# A nanobody against Arabidopsis ATG8f

A tyrosine on a strand of autophagy-related protein 8f (ATG8f), from Arabidopsis thaliana, marks a site where hydrophobic side chains lie among lysines and arginines. The structures and binding effects described here, however plausible, are computed rather than measured.

Target: MAKSSFKQEHDLEKRRAEAARIREKYPDRIPVIVEKAEKSDIPTIDKKKYLVPADLTVGQFVYVIRKRIKLSAEKAIFIFVDNVLPPAGALMSSVYEEKKDDDGFLYVTYSGENTFG

Starting nanobody: QVQLVESGGGLVQAGGSLRLSCAASGSDLSFDAMGWYRQAPGKQREVVATSSIYGDTYYADSVKGRFTISRDNDKNTVDLQMNNLKPEDTADYYCRALNYGDGYNPSIYWGQGTQVTVSS

Predicted structure:
């Protein structure tokens, strides 16, 4: 399976400590790691770690990502969690509670294709 | 600096309607999302409805079908049309806006609130 570069760059203890610190300091925000799908030609995001308000929807967060990568309005973008496309209307906090990693981060992959590899 | 000013609150009979309005002023008003929260006495503040800059909306289950959020990006306003009001909708209603800018942790702005009271 494709590995997260964030997980490769940071050991588990550091990732767990950082997620816990974020949750303690910002209890109304969730810690999210955003990474590009390896096979997609969509632009690479400038930062991987995002704090996301608990009440932001998946669709609203997709537009945050779209803005950061400066994606043209006519180009498609999709996000995946555990290789599954979450509903655009779902709250990011609901996705977090269901799909967060053991390290306390939610890992989100974005792609220009509606399929995950 | 950013300022959010709510209006439109008041006393209304159950089954009635109110329209809340929130106007943003200041510099750099390109918010990623705007929306409405409410807080009843003794309860935590909860989301009511939000709208992205591109018009994607969210509604709490308790208000779906009764409340409609609308956003005017040119005027930097967000309105909440509240129909078929119930006593359970009684709360202080707050406008919220957020913007990531270049950062990873968004700036969040709150209005001062407008009171809605729904009598039975």
């Amino acid at each position: 399976m494709a590995k997260s570069s964030f997980k490769q760059e940071h050991d588990l203890e550091k990732r767990r400590a950082e997620a816990a610190r974020i949750r303690e300091k910002y209890p109304d925000r969730i810690p999210v790691i955003v990474e590009k799908a390896e096979k997609s030609d969509i632009p690479t995001i400038d930062k991987k770690k995002y704090l996301v308000p608990a009440d932001l929807t998946v669709g609203q967060f997709v537009y945050v990502i779209r803005k950061r990568i400066k994606l043209s309005a006519e180009k498609a973008i999709f996000i995946f969690v555990d290789n599954v496309l979450p509903p655009a209307g779902a709250l990011m906090s609901s996705v977090y509670e269901e799909k967060k990693d053991d390290d306390g981060f939610l890992y989100v992959t974005y792609s220009g294709e509606n399929t995950f590899g | 600096q950013v300022q959010l000013v709510e209006s439109g609150g008041g006393l209304v009979q159950a089954g009635g309607s109110l329209r809340l309005s929130c106007a943003a002023s200041g510099s750099d008003l390109s918010f990623d999302a705007m929306g409405w929260y409410r807080q009843a006495p003794g309860k935590q503040r909860e989301v009511v409805a939000t709208s992205s800059i591109y018009g994607d909306t969210y509604y709490a289950d308790s208000v779906k079908g009764r409340f409609t959020i609308s956003r005017d990006n040119d005027k930097n306003t967000v309105d909440l049309q509240m129909n078929n009001l119930k006593p359970e909708d009684t709360a202080d209603y707050y406008c919220r806006a957020l913007n990531y800018g270049d950062g990873y942790n968004p700036s969040i702005y709150w209005g001062q609130g407008t009171q809605v009271t729904v009598s039975s």

Numbering is sequential along each chain, not by an antibody scheme. All edits are in the binder, and each variant is built on the reference, the best design so far.

## CDR3 and the target's strands

In this model, p.Leu98Tyr + p.Asn99Leu appears to leave the binder far worse at binding. Binder Leu98 only grazes target Pro53 and Leu56, whereas tyrosine packs against Leu56. Leucine at 99 cannot keep asparagine's hydrogen bond to target Lys67. Either edit could be responsible.

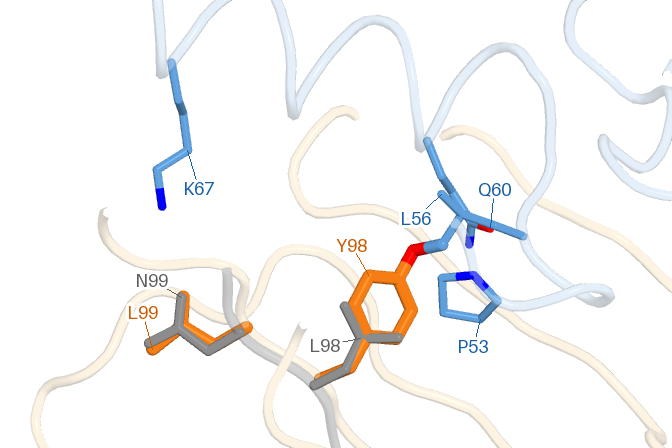
Close-up of p.Leu98Tyr + p.Asn99Leu near target Leu56 and Lys67, with old side chains gray, new ones orange and target residues blue. These views use one predicted model apiece and draw its polar contacts as dashes; the text counts only contacts that most of the models share.

The pair p.Tyr100Leu + p.Pro106Val is a large predicted loss for binding, and no reliable complex emerges. In the reference, Tyr100 lies against target Tyr50 and Val64 and hydrogen-bonds to the Leu51 backbone. Pro106 rests on target Pro53, its backbone bonding to Arg29. Removing both an aromatic ring and a rigid proline may unsettle the loop.

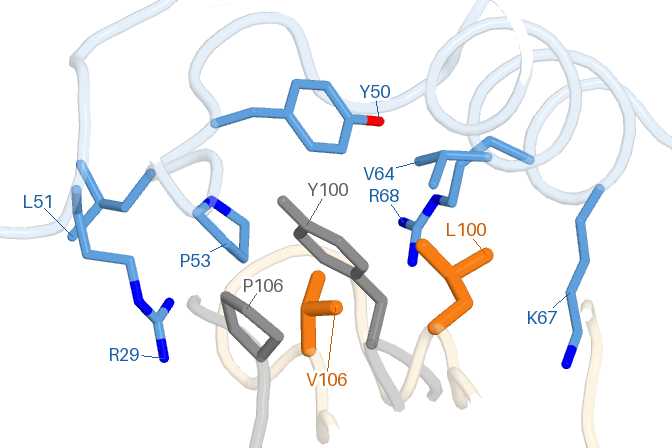
Close-up of p.Tyr100Leu + p.Pro106Val with target Arg29, Tyr50, Pro53 and Val64.

With p.Tyr54Ala + p.Tyr104Glu, the binder is predicted to rank above the reference. Glutamate keeps the backbone hydrogen bond to target Leu51 but trades packing on Tyr50 and Leu51 for Lys47 and Lys49, forming a salt bridge with the latter. An acid plausibly suits these lysines. In CDR2, Ala54 still touches target Tyr63, and binder Ile53 joins it as Asp56 withdraws. Both edits enter the reference and share the credit.

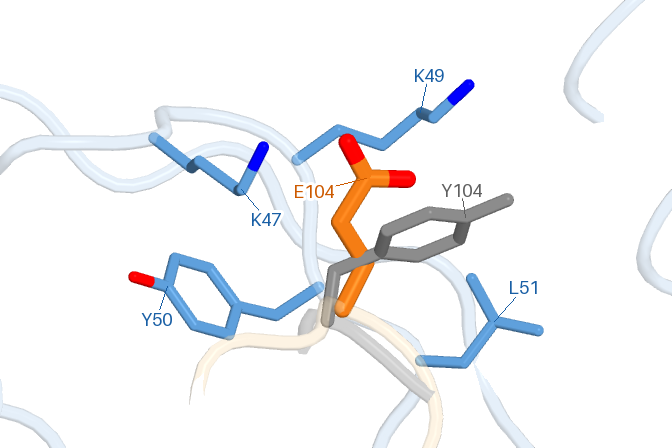
Close-up of p.Tyr104Glu with target Lys47, Lys49, Tyr50 and Leu51.

The model suggests that p.Ser52Asp + p.Ile108Glu weakens binding. Glu108 replaces packing on target Arg29 with a salt bridge, and Asp52, like serine, lies against target Gln60. Binder Asn99 and Asn105 lose hydrogen bonds to target Lys67 and Tyr26, respectively, perhaps offsetting the new charge pair.

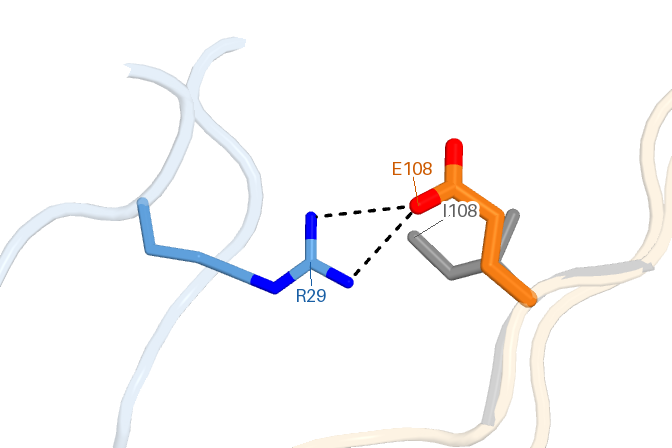
Close-up of p.Ile108Glu with target Arg29.

## The hydrophobic patch and its rim

For predicted binding, p.Leu98Tyr + p.Tyr100Trp is a large setback. Trp100 spreads over target Val52, Pro53 and Phe61 as well as Tyr50 and Val64, but lacks the bond to Leu51. Tyr98 also presses on target Val64, so the rings may compete for room. Binder Asp56 and Asn99 lose hydrogen bonds too.

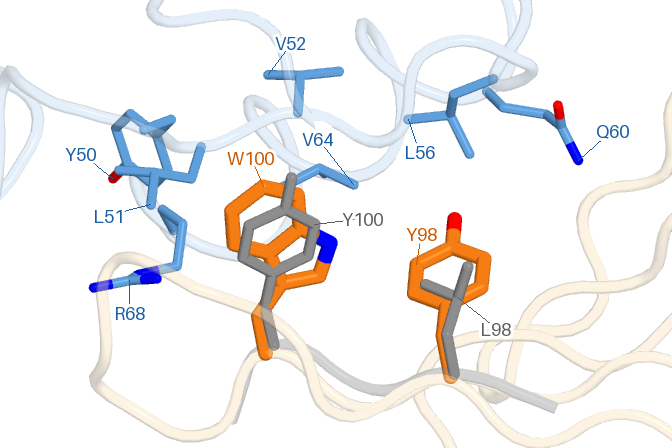
Close-up of p.Leu98Tyr + p.Tyr100Trp with target Tyr50, Val52, Leu56 and Val64.

With p.Asp56Asn + p.Leu98Tyr, the binder falls far below the reference in predicted binding and finds no dependable pose. Asp56 had touched target Gly59 and bonded through its backbone to Gln60, which asparagine could also do. Suspicion falls on Tyr98, now common to three large losses.

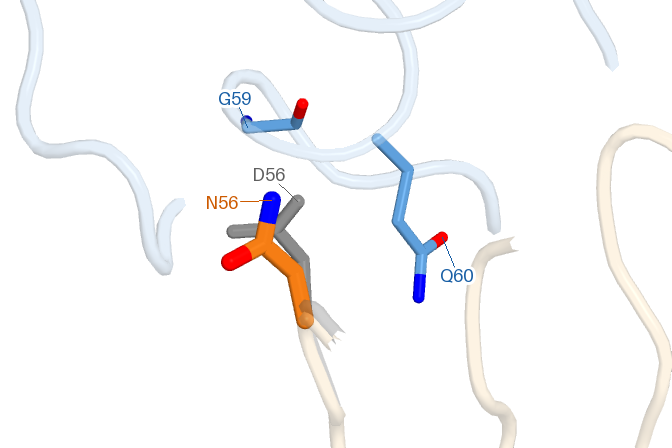
Close-up of p.Asp56Asn near target Gly59 and Gln60, with the variant laid onto the reference pose.

In this model, p.Tyr100Trp + p.Ile108Glu leaves binding about the same. Tryptophan covers more of the target's patch, including Leu56, without bonding to Leu51, and Glu108 again pairs with target Arg29. Both seem tolerable, which points to their earlier partners, Tyr98 and Asp52, as the likelier liabilities.

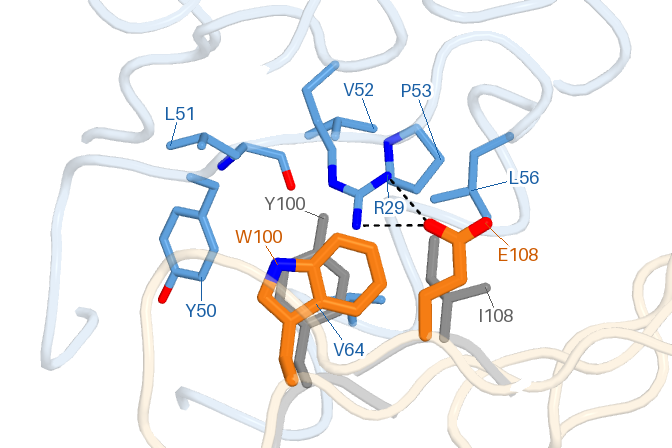
Close-up of p.Tyr100Trp + p.Ile108Glu with target Arg29, Tyr50, Leu56 and Val64.

The pair p.Asp56Asn + p.Asn105Gly is a computed loss for binding. Asn56 keeps the backbone bond to target Gln60. Glycine, however, gives up Asn105's hydrogen bonds to target Tyr26 and Arg29 and most of its contact with Leu51. Binder Pro106 and Ile108 also release Arg29, suggesting that Asn105 steadies this stretch.

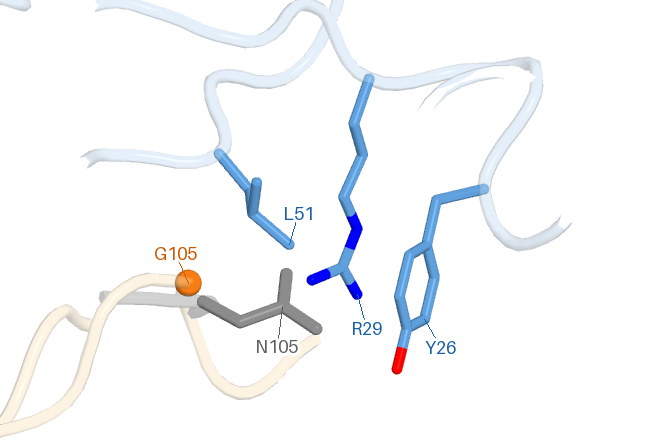
Close-up of p.Asn105Gly with target Tyr26, Arg29 and Leu51.

With p.Leu29Ser + p.Tyr100Trp, predicted binding stays level with the reference. Binder position 29, in CDR1, makes no lasting contact with either side chain. Trp100 packs broadly and this time keeps the bond to target Leu51, yet the extra coverage brings no evident benefit.

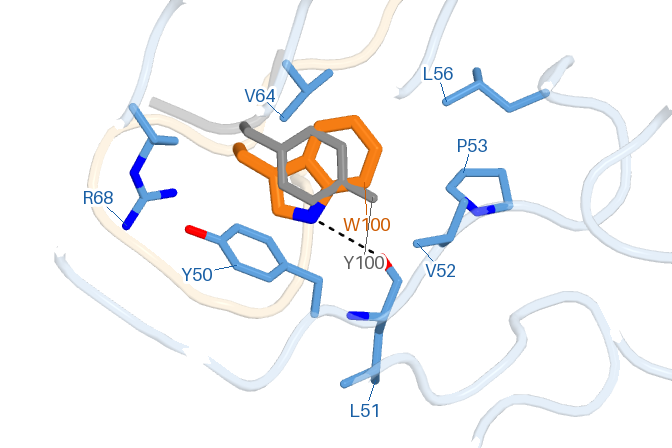
Close-up of p.Tyr100Trp with target Tyr50, Leu51, Val52 and Val64.

As modelled, p.Ile53Val + p.Tyr100Lys makes binding far worse, and the complex cannot be placed with confidence. Valine shortens a side chain that rests on target Tyr63. The likelier problem is lysine, which brings positive charge to a hydrophobic patch bordered by target Lys67 and Arg68.

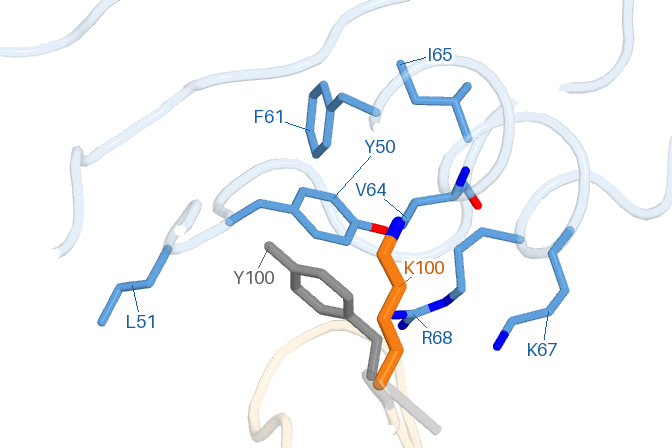
Close-up of p.Tyr100Lys near target Tyr50, Val64, Lys67 and Arg68, with the variant laid onto the reference pose.

The pair p.Ser51Ala + p.Ile108Met makes little difference to predicted binding. Binder position 51 merely brushes target Gln60 before and after. Methionine keeps the packing on target Arg29 and reaches Pro53. Binder Asn99 loses its bond to target Lys67, so that bond appears dispensable here.

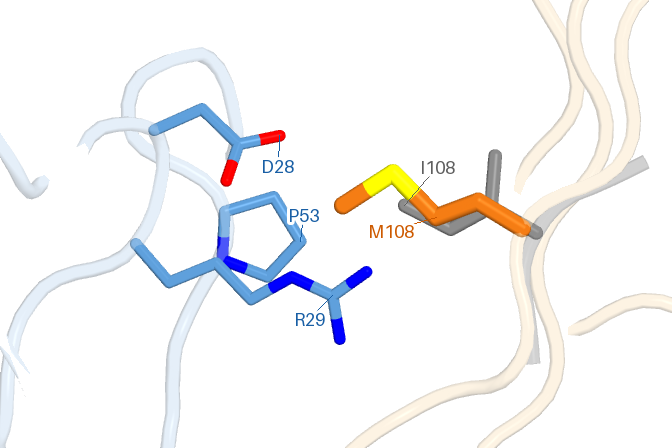
Close-up of p.Ile108Met with target Arg29 and Pro53.

## CDR2 and the target's helix

With p.Ala54Pro + p.Tyr58Trp, the binder is expected to rank below the reference. Trp58 retains tyrosine's packing on target Thr57 and Leu91 and adds a hydrogen bond to the Gly89 backbone. Pro54, though, leaves target Tyr63, and binder Asp56 loses its backbone bond to Gln60. Proline may distort the CDR2 turn.

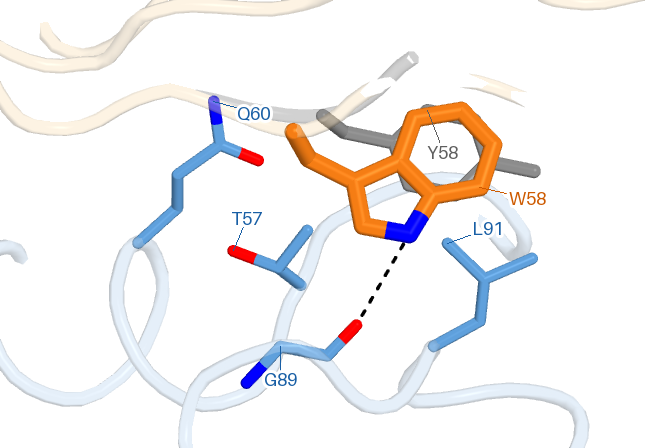
Close-up of p.Tyr58Trp with target Thr57, Gly89 and Leu91.

In this model, p.Thr50Ile + p.Asn99Ser appears to weaken binding greatly. Isoleucine replaces threonine's hydrogen bond to target Gln60 with nonpolar packing against Asp55 and Gln60, probably a poor match for these polar groups. Ser99 no longer reaches target Lys67, and binder Asp56 also loses its bond to Gln60.

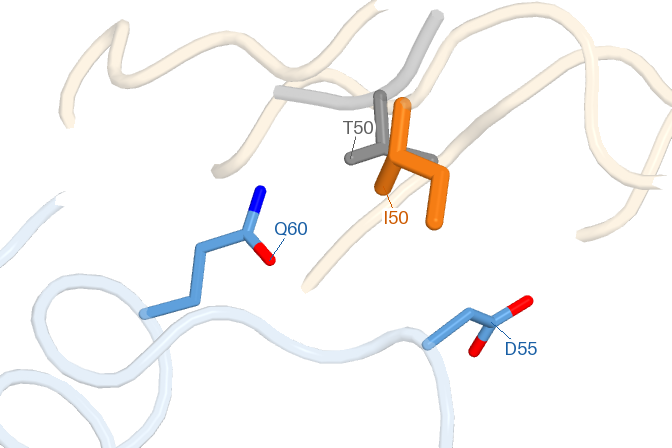
Close-up of p.Thr50Ile with target Asp55 and Gln60.

The pair p.Ala33Val + p.Asp56Asn is a predicted gain for binding. In CDR1, Ala33 scarcely reaches target Leu56, whereas valine packs on both Leu56 and Gln60, apparently filling a small gap. Asn56 keeps aspartate's contacts and adds packing on target Gln60. Both edits are carried forward, though neither is tested alone. Their success suggests that Asn56's partners caused its earlier losses.

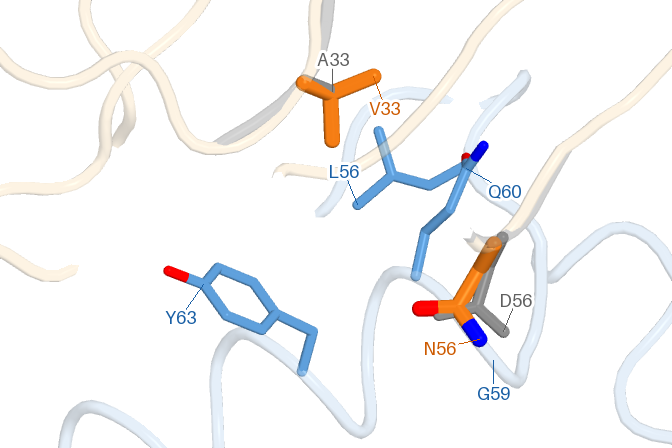
Close-up of p.Ala33Val + p.Asp56Asn with target Leu56, Gly59 and Gln60.

## Polar and charged contacts across the site

With p.Thr50Asn + p.Glu104Asp, predicted binding drops below the new reference. Asn50 keeps a hydrogen bond to target Gln60 and adds bonding to Asp55. The shorter Asp104 retains the backbone bond to target Leu51 but packs on Tyr50 instead of Lys49. Reach may matter as much as charge, although Asn50 could also carry a cost.

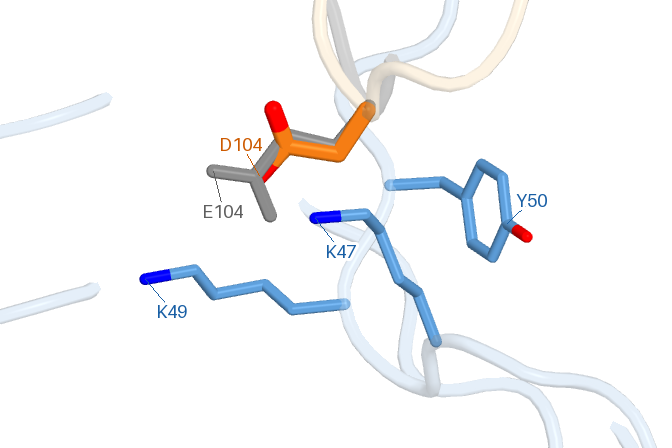
Close-up of p.Glu104Asp with target Lys47, Lys49 and Tyr50.

The model indicates that p.Ile53Ala + p.Tyr100Arg leaves binding far weaker. Ala53 still touches target Tyr63. Arg100 lies on target Tyr50 and Val64 but loses the Leu51 bond, while binder Asn99 and Gly103 release target Lys67 and Arg68. Positive charge again seems ill suited here, though the smaller residue at 53 may contribute.

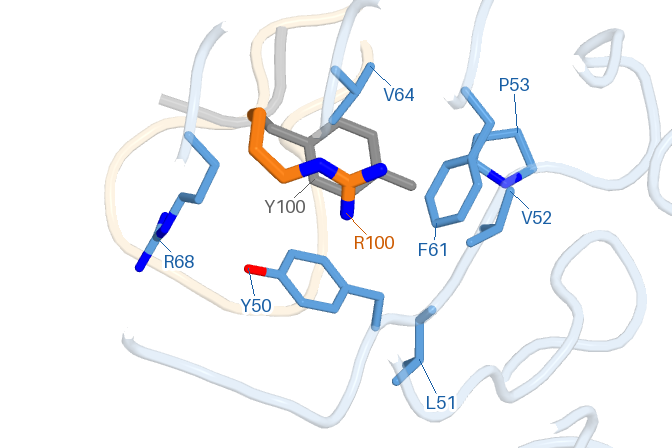
Close-up of p.Tyr100Arg with target Tyr50, Leu51, Val64 and Arg68.

For computed binding, p.Ser52Arg + p.Gly101Val is a large loss, with no trustworthy pose. Ser52 had nestled against target Gln60 and Tyr63, where arginine may not fit. Gly101 only skims target Lys67 and Arg68, but valine could restrict the bend of CDR3.

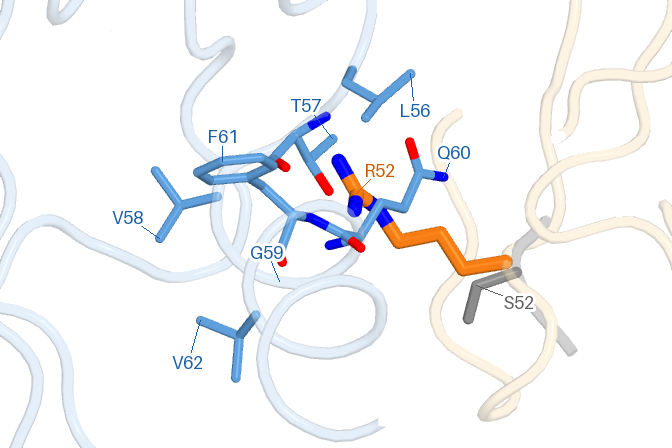
Close-up of p.Ser52Arg near target Gly59 and Gln60, with the variant laid onto the reference pose.

With p.Ile53Lys + p.Arg96Asn, the binder is predicted to rank far below the reference, again without a convincing complex. Neutral asparagine cannot reproduce Arg96's salt bridge to target Asp55, and lysine puts a charge where isoleucine meets target Tyr63. Their effects cannot be separated.

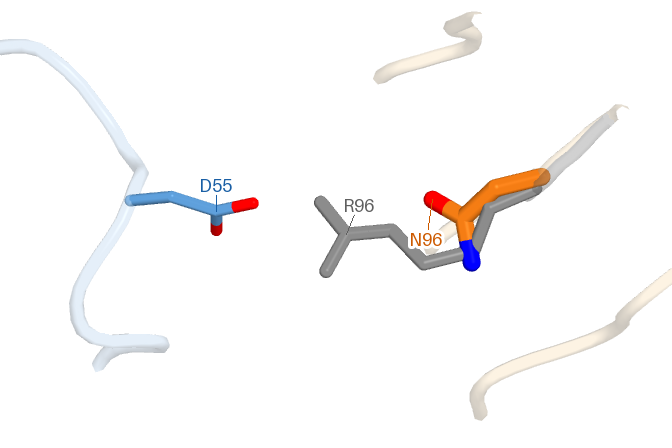
Close-up of p.Arg96Asn near target Asp55, with the variant laid onto the reference pose.

## The interface as a whole

The best design carries p.Ala33Val + p.Tyr54Ala + p.Asp56Asn + p.Tyr104Glu. It is predicted to bind far better than the starting nanobody, with a confidently modelled interface.

Final nanobody: QVQLVESGGGLVQAGGSLRLSCAASGSDLSFDVMGWYRQAPGKQREVVATSSIAGNTYYADSVKGRFTISRDNDKNTVDLQMNNLKPEDTADYYCRALNYGDGENPSIYWGQGTQVTVSS

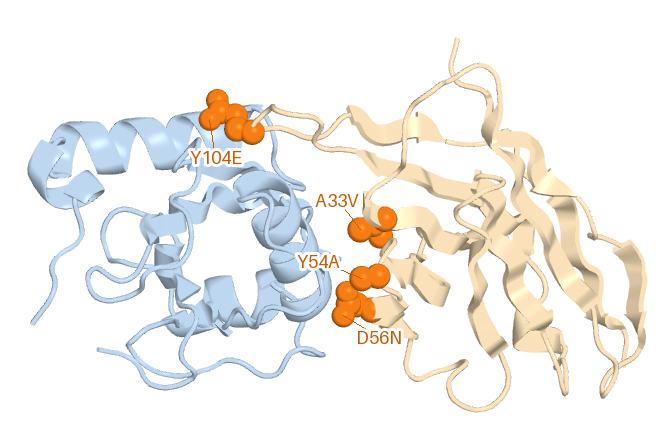
The final complex, with the target pale blue, the binder pale orange and side chains that differ from the start as orange spheres.

Although the edits all come in pairs, a pattern emerges. In the binder's CDR3, the predictions favor tyrosine or tryptophan at 100 against target Tyr50 and Val64, glutamate at 104 beside Lys49, and Asn105 and Pro106 holding Arg29. Binder position 108 is more tolerant.

Along the target's helix, they favor compact binder residues: Val33, Thr50, Ser52, Ala54 and Asn56, with Ile53 against target Tyr63. They also favor keeping binder Arg96 opposite target Asp55, which framework Tyr37 helps to hold, and Asp32 and Asn99 facing target Lys67.

The predictions argue against tyrosine at binder position 98, positive charge at 100, charged residues at 52, proline at 54 and glycine at 105. Added contacts alone do not assure a predicted gain, especially when hydrogen bonds are lost elsewhere.